# A nanobody against an LprI-like domain

A tryptophan sits on a helix of this target among acidic and basic side chains, offering a broad aromatic surface on an otherwise highly charged face. The target is a lysozyme inhibitor LprI-like N-terminal domain-containing protein from Paracoccaceae, and the binder is a nanobody. All structures and binding effects here are predictions, and experiments might disagree with them.

Target sequence: MTRPILSATLLCLWALPALSQTPDCANTMVQYELNICAEMDWQEADDDLNRAYKEVMAEMKAMDTNLPPELQGAEDALRSAQRAWIDYRDANCSTAGFQMRGGSAERLVVYGCLRQMTLERTEELRALVAF

Starting nanobody: QVQLQESGGGLVQAGGSLRLSCAVSGSDFKIFEVDWYRQAPGKQRELVASLTLLDGTDYADSVKGRFTITRDNAKNTVYLQMNSLKPEDTAVYYCHAKVYDLDEDISLYNYWGQGTQVTVSS

This is the structural model for those sequences.
């Protein structure tokens, strides 16, 4: 008997919850599933933001390496900006969610807000290192 | 490094109640979301309840009105109050958290607890 399923997939059976939990996002009309789909859309944007942040952070570190110690600070400035942005994003989208406070669509509004702000921040970060 | 510690599972009669706890610990972190999942024997893991941004909540249809997720910010602990328990609620319950690790990398990471068994007898 072959182990083609067993080597990678069986050891990862408990690591594949997303496959069993993914709704049909193209067709669902159920609010609970719509909320899951909105979260997945935001997660994709957040993954791209993380890639952009790491790329830009590498550039900020390189910039500091080329500066005298008393003029360094690019890495710290970026880190501070991103921490402040996360706090702002969360507060802003929590505010937006109050339109649907206490209802099942609150999370849909929050994740939509999170996604839009995350896409915009990704563009801002990549612009820092574009010519 | 962030860690999750679950507690509060056990054996309970149908119609009874349990409260699960998920304590989040670490040095420099910010909790974005805490979820409870459950997995019954032979079944896939399913989302039970979610808590995010300023106590926004969501529940699986099978537990609505019976389960309540809450947060104690002072203790960095999230609770799942489970009332009117049914034998169908028997499962291992897992805490899952989305957390910003603020020490080195300002990215959102996913953390899982080890699970706590809930058994509901008829």
């Amino acid at each position: 008997m072959t182990r083609p399923i067993l080597s990678a997939t069986l050891l990862c059976l408990w690591a594949l919850p997303a496959l069993s939990q993914t709704p049909d996002c193209a067709n669902t009309m159920v609010q609970y599933e719509l909320n899951i789909c909105a979260e997945m859309d935001w997660q994709e944007a957040d993954d791209d933001l993380n890639r952009a942040y790491k790329e830009v952070m590498a550039e900020m570190k390189a910039m500091d390496t080329n500066l005298p110690p008393e003029l360094q600070g690019a890495e710290d400035a970026l880190r501070s900006a991103q921490r402040a942005w996360i706090d702002y994003r969360d507060a802003n989208c929590s505010t937006a969610g109050f339109q649907m406070r206490g209802g099942s669509a609150e999370r849909l509004v929050v994740y939509g807000c999170l996604r839009q702000m995350t896409l915009e921040r990704t563009e801002e970060l990549r612009a820092l290192v574009a010519f | 490094q962030v860690q999750l510690q679950e507690s509060g599972g056990g054996l309970v009669q149908a119609g009874g109640s349990l409260r699960l706890s998920c304590a989040v610990s670490g040095s420099d972190f910010k909790i974005f979301e805490v979820d409870w999942y459950r997995q019954a024997p032979g079944k896939q893991r399913e989302l039970v309840a979610s808590l995010t941004l300023l106590d926004g909540t969501d529940y699986a249809d099978s537990v609505k009105g019976r389960f309540t997720i809450t947060r104690d910010n002072a203790k960095n602990t999230v609770y799942l109050q489970m009332n009117s328990l049914k034998p169908e609620d028997t499962a291992v319950y897992y805490c899952h958290a989305k957390v910003y690790d603020l020490d080195e990398d300002i990215s959102l990471y996913n953390y899982w607890g080890q699970g706590t068994q809930v058994t509901v007898s008829s």

Numbering is sequential along each chain, not by an antibody scheme. The tryptophan is target W42, against which the nanobody packs F32 from CDR1 and L108 from CDR3. Nearby, binder D28, K30, E33 and K98 form salt bridges with target R83, D87/D90, R107 and E39, respectively. Each design makes one change to the template, the best design so far.

## D58L

D58L leaves computed binding about where it was. This CDR2 aspartate only grazes target R107, whereas leucine packs against it. Trading a charge for that nonpolar contact seems to be an even exchange, and the template keeps aspartate.

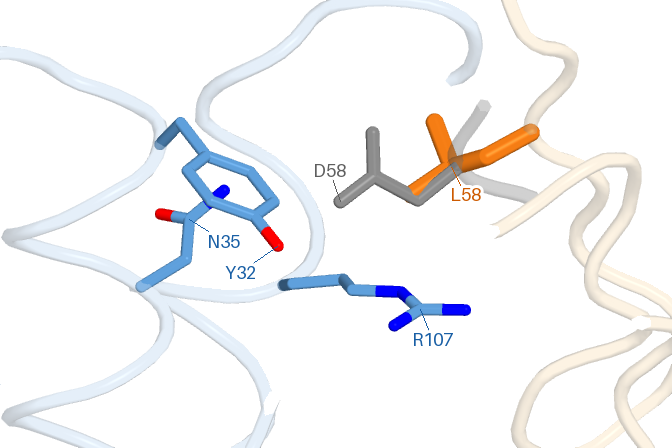
D58L near target Y32, N35 and R107, with the old side chain gray, the new one orange and target residues blue. Dashes in these pictures mark polar contacts in a single prediction; the text goes by what most predictions agree on, which may be fewer bonds.

## D105S

With D105S, in CDR3, the design is expected to bind about as well as the template. The aspartate forms a salt bridge with target K54, while serine merely brushes N50, Y53 and K54. The bridge apparently contributes little, as is common for ion pairs exposed to water. The change is not kept.

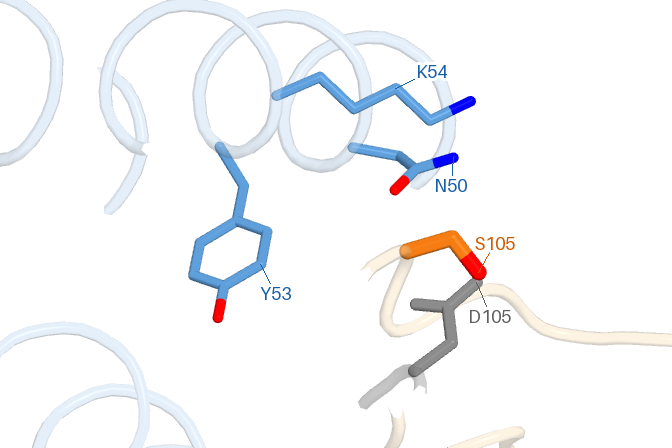
D105S with target N50, Y53 and K54.

## L54P

L54P is predicted to be roughly neutral. In CDR2, leucine packs against target S94 and its backbone hydrogen-bonds to R101. Proline loses that bond and makes only glancing contact with S94, so neither interaction looks essential in this template. Leucine stays.

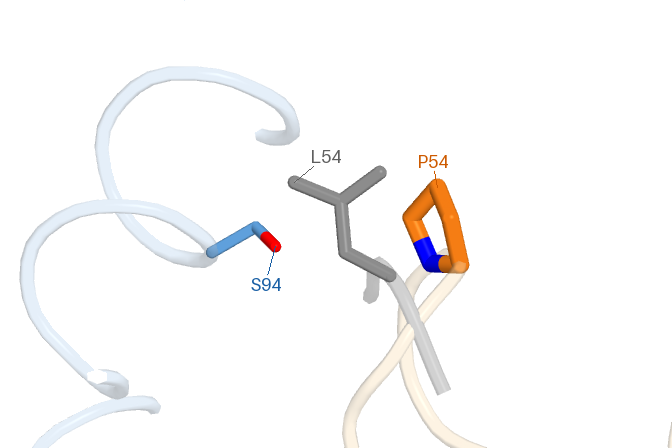
L54P beside target S94.

## Y100Q

Computed binding hardly moves with Y100Q. Like the CDR3 tyrosine, glutamine packs on target I86 and hydrogen-bonds to R89, although the nanobody shifts its pose. A side chain with some length and a polar tip may be enough here. The template is unchanged.

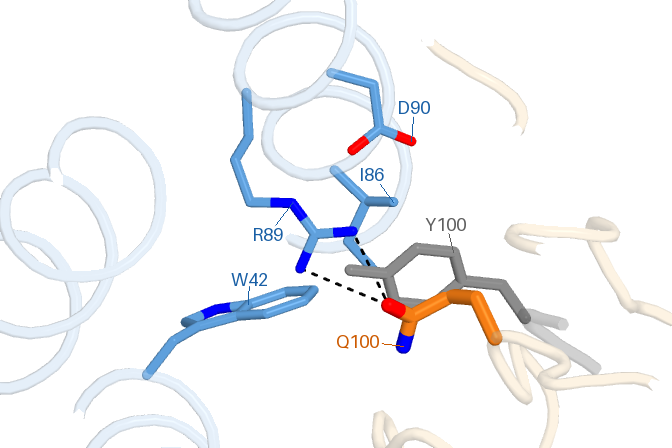
Y100Q among target W42, I86, R89 and D90.

## F32Y

F32Y gives neither a better nor a poorer predicted binder. The CDR1 phenylalanine packs on target W42 and L114. Tyrosine keeps W42, exchanges L114 for D90, and hydrogen-bonds to R89 and D90, while the backbone of binder D103 gains a bond to target R79. The new bonds may only repay the cost of taking polar groups out of water, and the change is set aside.

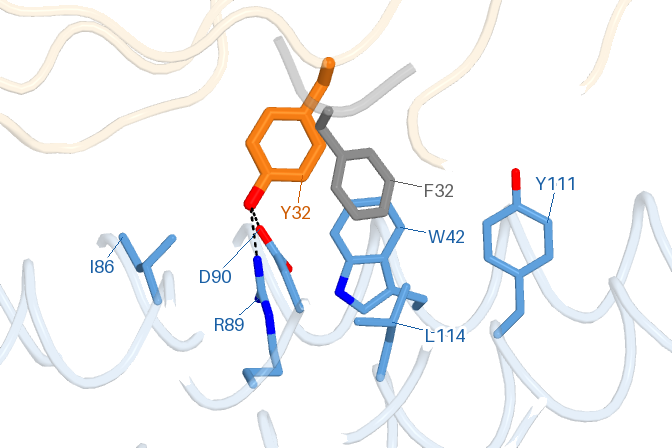
F32Y with target W42, R89, D90, Y111 and L114.

## T52Y

T52Y is predicted to improve binding by a large margin. The short CDR2 threonine scarcely reaches target R107, but tyrosine packs against both R107 and V110. An aromatic ring suits such a spot, since it can lie along an arginine and cover a neighboring hydrophobic side chain.

Binder K30, L53 and L54 also gain packing, on target D87, C93 and A91, respectively. The ring probably fills unused space and helps seat the surrounding loops. This design becomes the template.

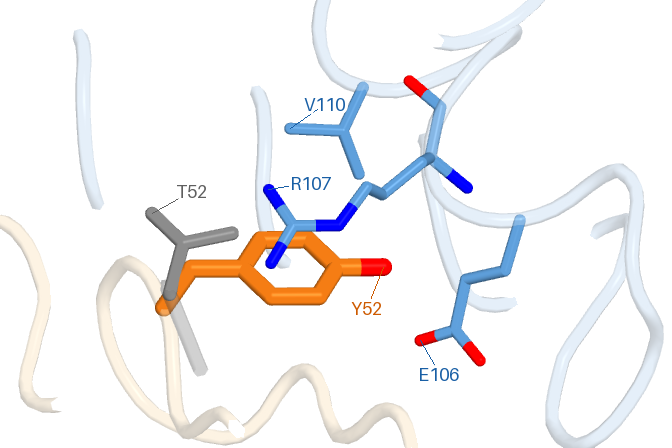
T52Y against target E106, R107 and V110.

## G56E

G56E is computed to be unfavorable. The CDR2 glycine sits lightly by target R101 and E106. Glutamate packs on E106 and R107, but brings its negative charge close to that of E106, and the pose shifts.

Binder Y52 gains a hydrogen bond to target R107, and binder L54 picks up F98 and R101. However, Y52 comes off V110, and binder E33 loses its salt bridge to R107. Repulsion and crowding are the likely causes, and glycine is retained.

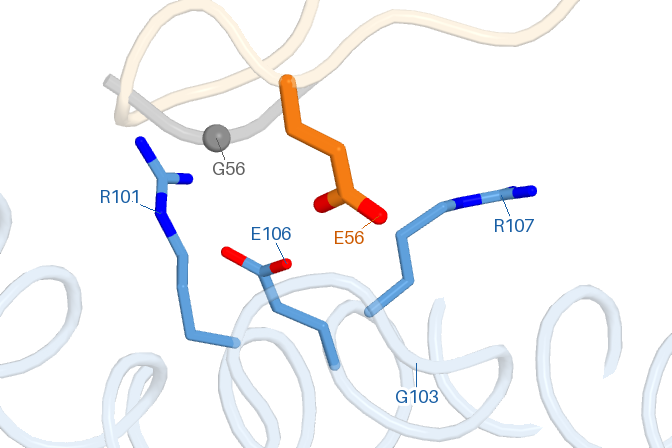
G56E near target R101, G103, E106 and R107.

## L53F

The L53F design is expected to be a weaker binder. In CDR2, leucine packs on target D90, C93 and V110, and phenylalanine swaps C93 for L114. Next door, binder Y52 leaves V110 and picks up E106, while binder K30 loses its packing on I86 and D87. The larger ring seems to fit at its neighbors' expense, so leucine remains.

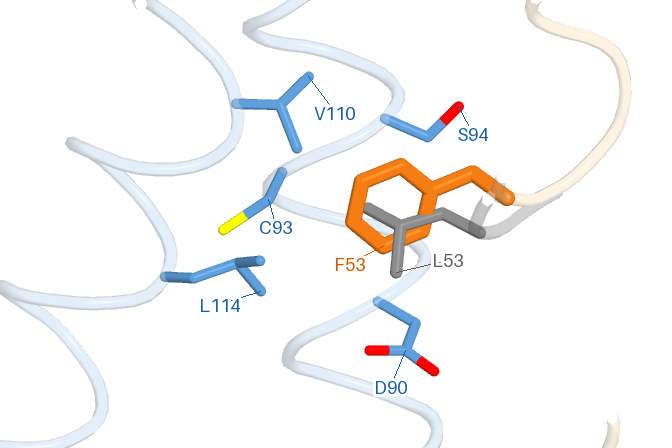
L53F among target D90, C93, S94, V110 and L114.

## I106V

I106V makes little difference to predicted binding. The CDR3 isoleucine packs on target L49, Y53, Q82 and I86. The shorter valine keeps all but L49, and binder D58 stops packing on target R107. Reaching L49 appears dispensable, but shortening brings no gain and is not adopted.

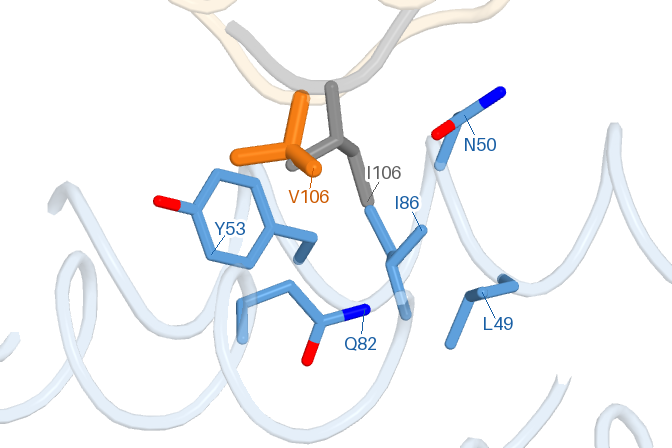
I106V with target L49, Y53, Q82 and I86.

## N110D

For N110D, computed binding is essentially level. The CDR3 asparagine has no persistent target contact, whereas aspartate packs on W14, near the target's N-terminus and outside the main site. Meanwhile, CDR2 loses backbone hydrogen bonds to target S94 and R101 and some packing on R107. These differences show no net effect, and the template keeps asparagine.

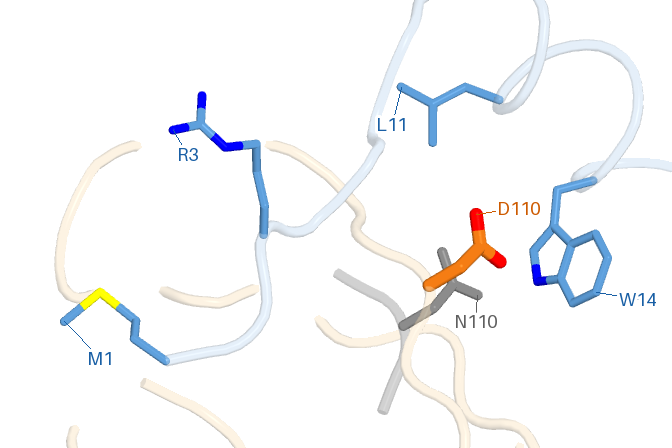
N110D near target M1, R3, L11 and W14.

## H96E

H96E is computed to be about neutral. Neither side chain at this CDR3 position holds a contact with the target, so the added charge has no evident partner. Binder D58 loses its packing on target R107 without apparent cost. The change is dropped.

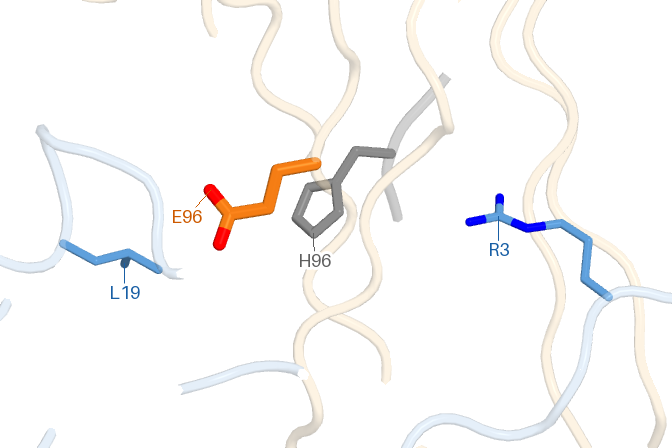
H96E with target R3 and L19.

## D28W

D28W is expected to bind much like the template. In CDR1, a salt bridge to target R83 gives way to tryptophan packing on the same arginine. Elsewhere, binder Y100 and the backbone of I106 gain hydrogen bonds to target D46 and N50, and binder K30 loses packing on D87. R83 seems to accept either kind of partner, and aspartate stays.

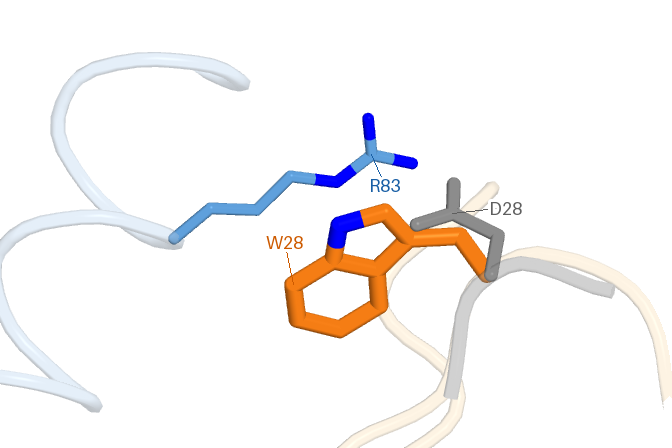
D28W beside target R83.

## I106L

Predicted binding is about the same with I106L. Like valine, leucine keeps target Y53, Q82 and I86 and gives up L49. Some CDR1 and CDR2 contacts with target D87, R101 and R107 also lapse. Moving the side chain's branch point appears to offer nothing, and the template stands.

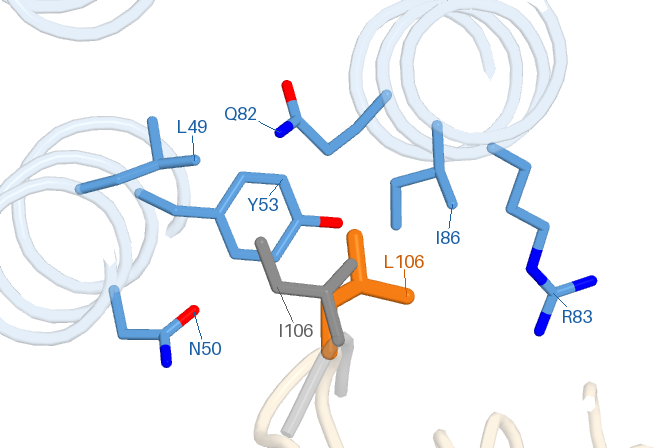
I106L with target L49, Y53, Q82, R83 and I86.

## Y111M

Changing the nanobody's own Y111 to methionine, Y111M, has no clear effect on computed binding. Neither residue engages the target consistently from this end of CDR3. Binder K30 loses packing on target D87, and the CDR2 backbone loses bonds to S94 and R101, which again suggests that these contacts are expendable. The change is not carried forward.

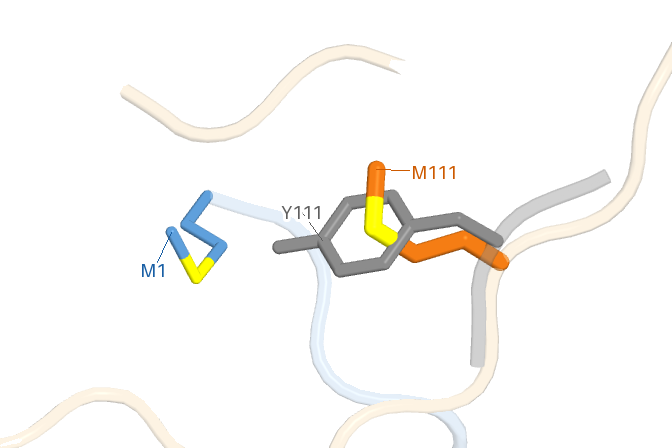
Binder Y111M with target M1.

## F32H

Computed binding goes up with F32H. In the current template, phenylalanine packs on target W42, Y111 and L114. Histidine stays on W42, leaves L114 and hydrogen-bonds to target Y111. The gain comes despite lost CDR2 contacts with target C93, R101 and R107.

Polarity alone is an unlikely explanation, because tyrosine also makes hydrogen bonds here and is predicted to be neutral, albeit in the earlier template. The smaller ring may place its polar atom well for target Y111 while still covering the tryptophan. F32H joins T52Y in the template.

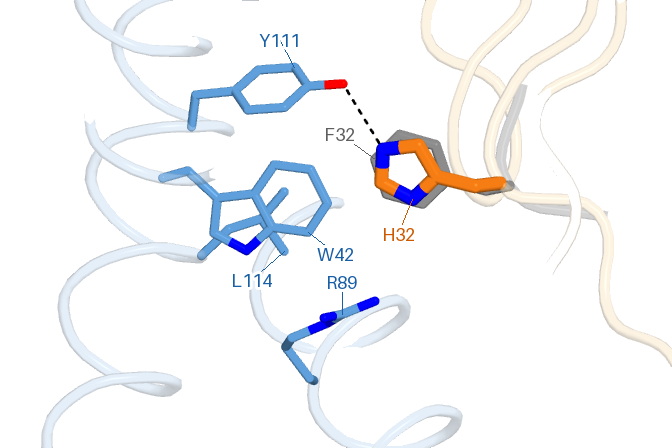
F32H among target W42, R89, Y111 and L114.

## L54N

L54N is predicted to impair binding severely. Leucine here packs on target A91 and S94, with a backbone hydrogen bond to S94. Asparagine trades A91 for F98 and moves the backbone bond to R101, while binder D55 loses its salt bridge to R101.

Proline is tolerated at this position in the starting design, so leucine itself may not be required. More plausibly, a polar amide is poorly suited to this patch or rearranges the loop, though the contacts do not fully explain so large a loss. Leucine is kept.

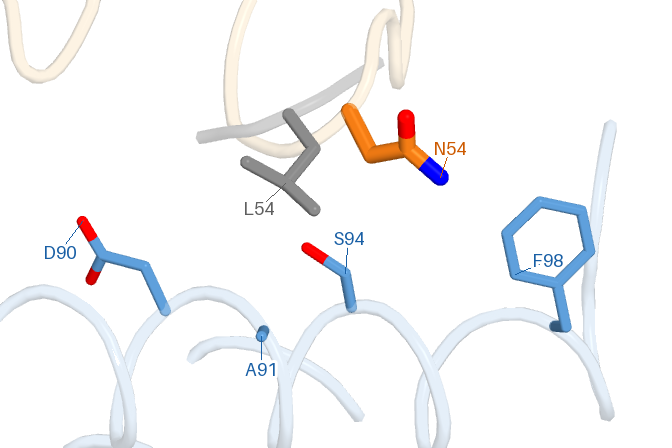
L54N with target D90, A91, S94 and F98.

## I106M

I106M yields a better predicted binder. Isoleucine packs on target L49, N50, Y53, Q82 and I86, with a backbone hydrogen bond to N50. Methionine keeps only Y53 and Q82 from that set but reaches R79, and binder Y100 gains packing on target R89.

Since valine and leucine bring no predicted gain, the advantage may lie in a longer, flexible, unbranched chain that can settle between Y53 and R79. Reach cannot be the whole story, as isoleucine also contacts R79 in the starting design. The change is kept.

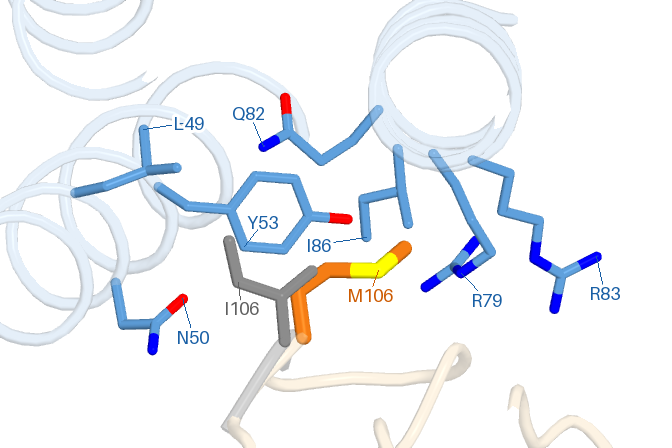
I106M among target L49, N50, Y53, R79, Q82 and I86.

## The resulting nanobody

The best design combines F32H/T52Y/I106M. It is expected to be a much stronger binder than the starting nanobody, and its interface is predicted with confidence.

Final sequence: QVQLQESGGGLVQAGGSLRLSCAVSGSDFKIHEVDWYRQAPGKQRELVASLYLLDGTDYADSVKGRFTITRDNAKNTVYLQMNSLKPEDTAVYYCHAKVYDLDEDMSLYNYWGQGTQVTVSS

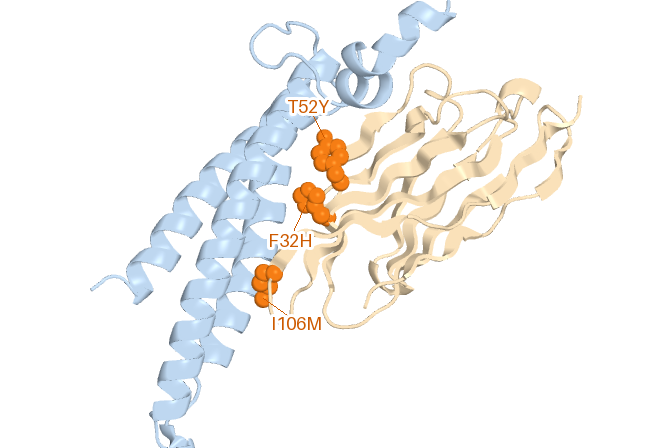
The final complex, with the target pale blue, the binder pale orange and the side chains that differ from the start as orange spheres.

## What this target wants

The predictions favor well-fitted side chains in all three CDRs. The largest gain comes from tyrosine at binder position 52, lying against target R107 and V110. Position 32 does best with histidine, which packs on target W42 and hydrogen-bonds to target Y111. Position 106 prefers methionine, against target Y53, R79 and Q82, to the branched alternatives.

Around these, the predictions favor leucine at binder position 53, a nonpolar residue at 54 and glycine at 56. Binder K30, E33 and K98 keep their salt bridges to target D87/D90, R107 and E39, although none is tested directly. Positions 28, 58, 100 and 105 tolerate the replacements tried, and changes at 96, 110 and 111 bring no computed benefit.

The changes to avoid all fall in CDR2: a bulky ring at 53, a polar amide at 54, and an acidic side chain at 56, next to target E106.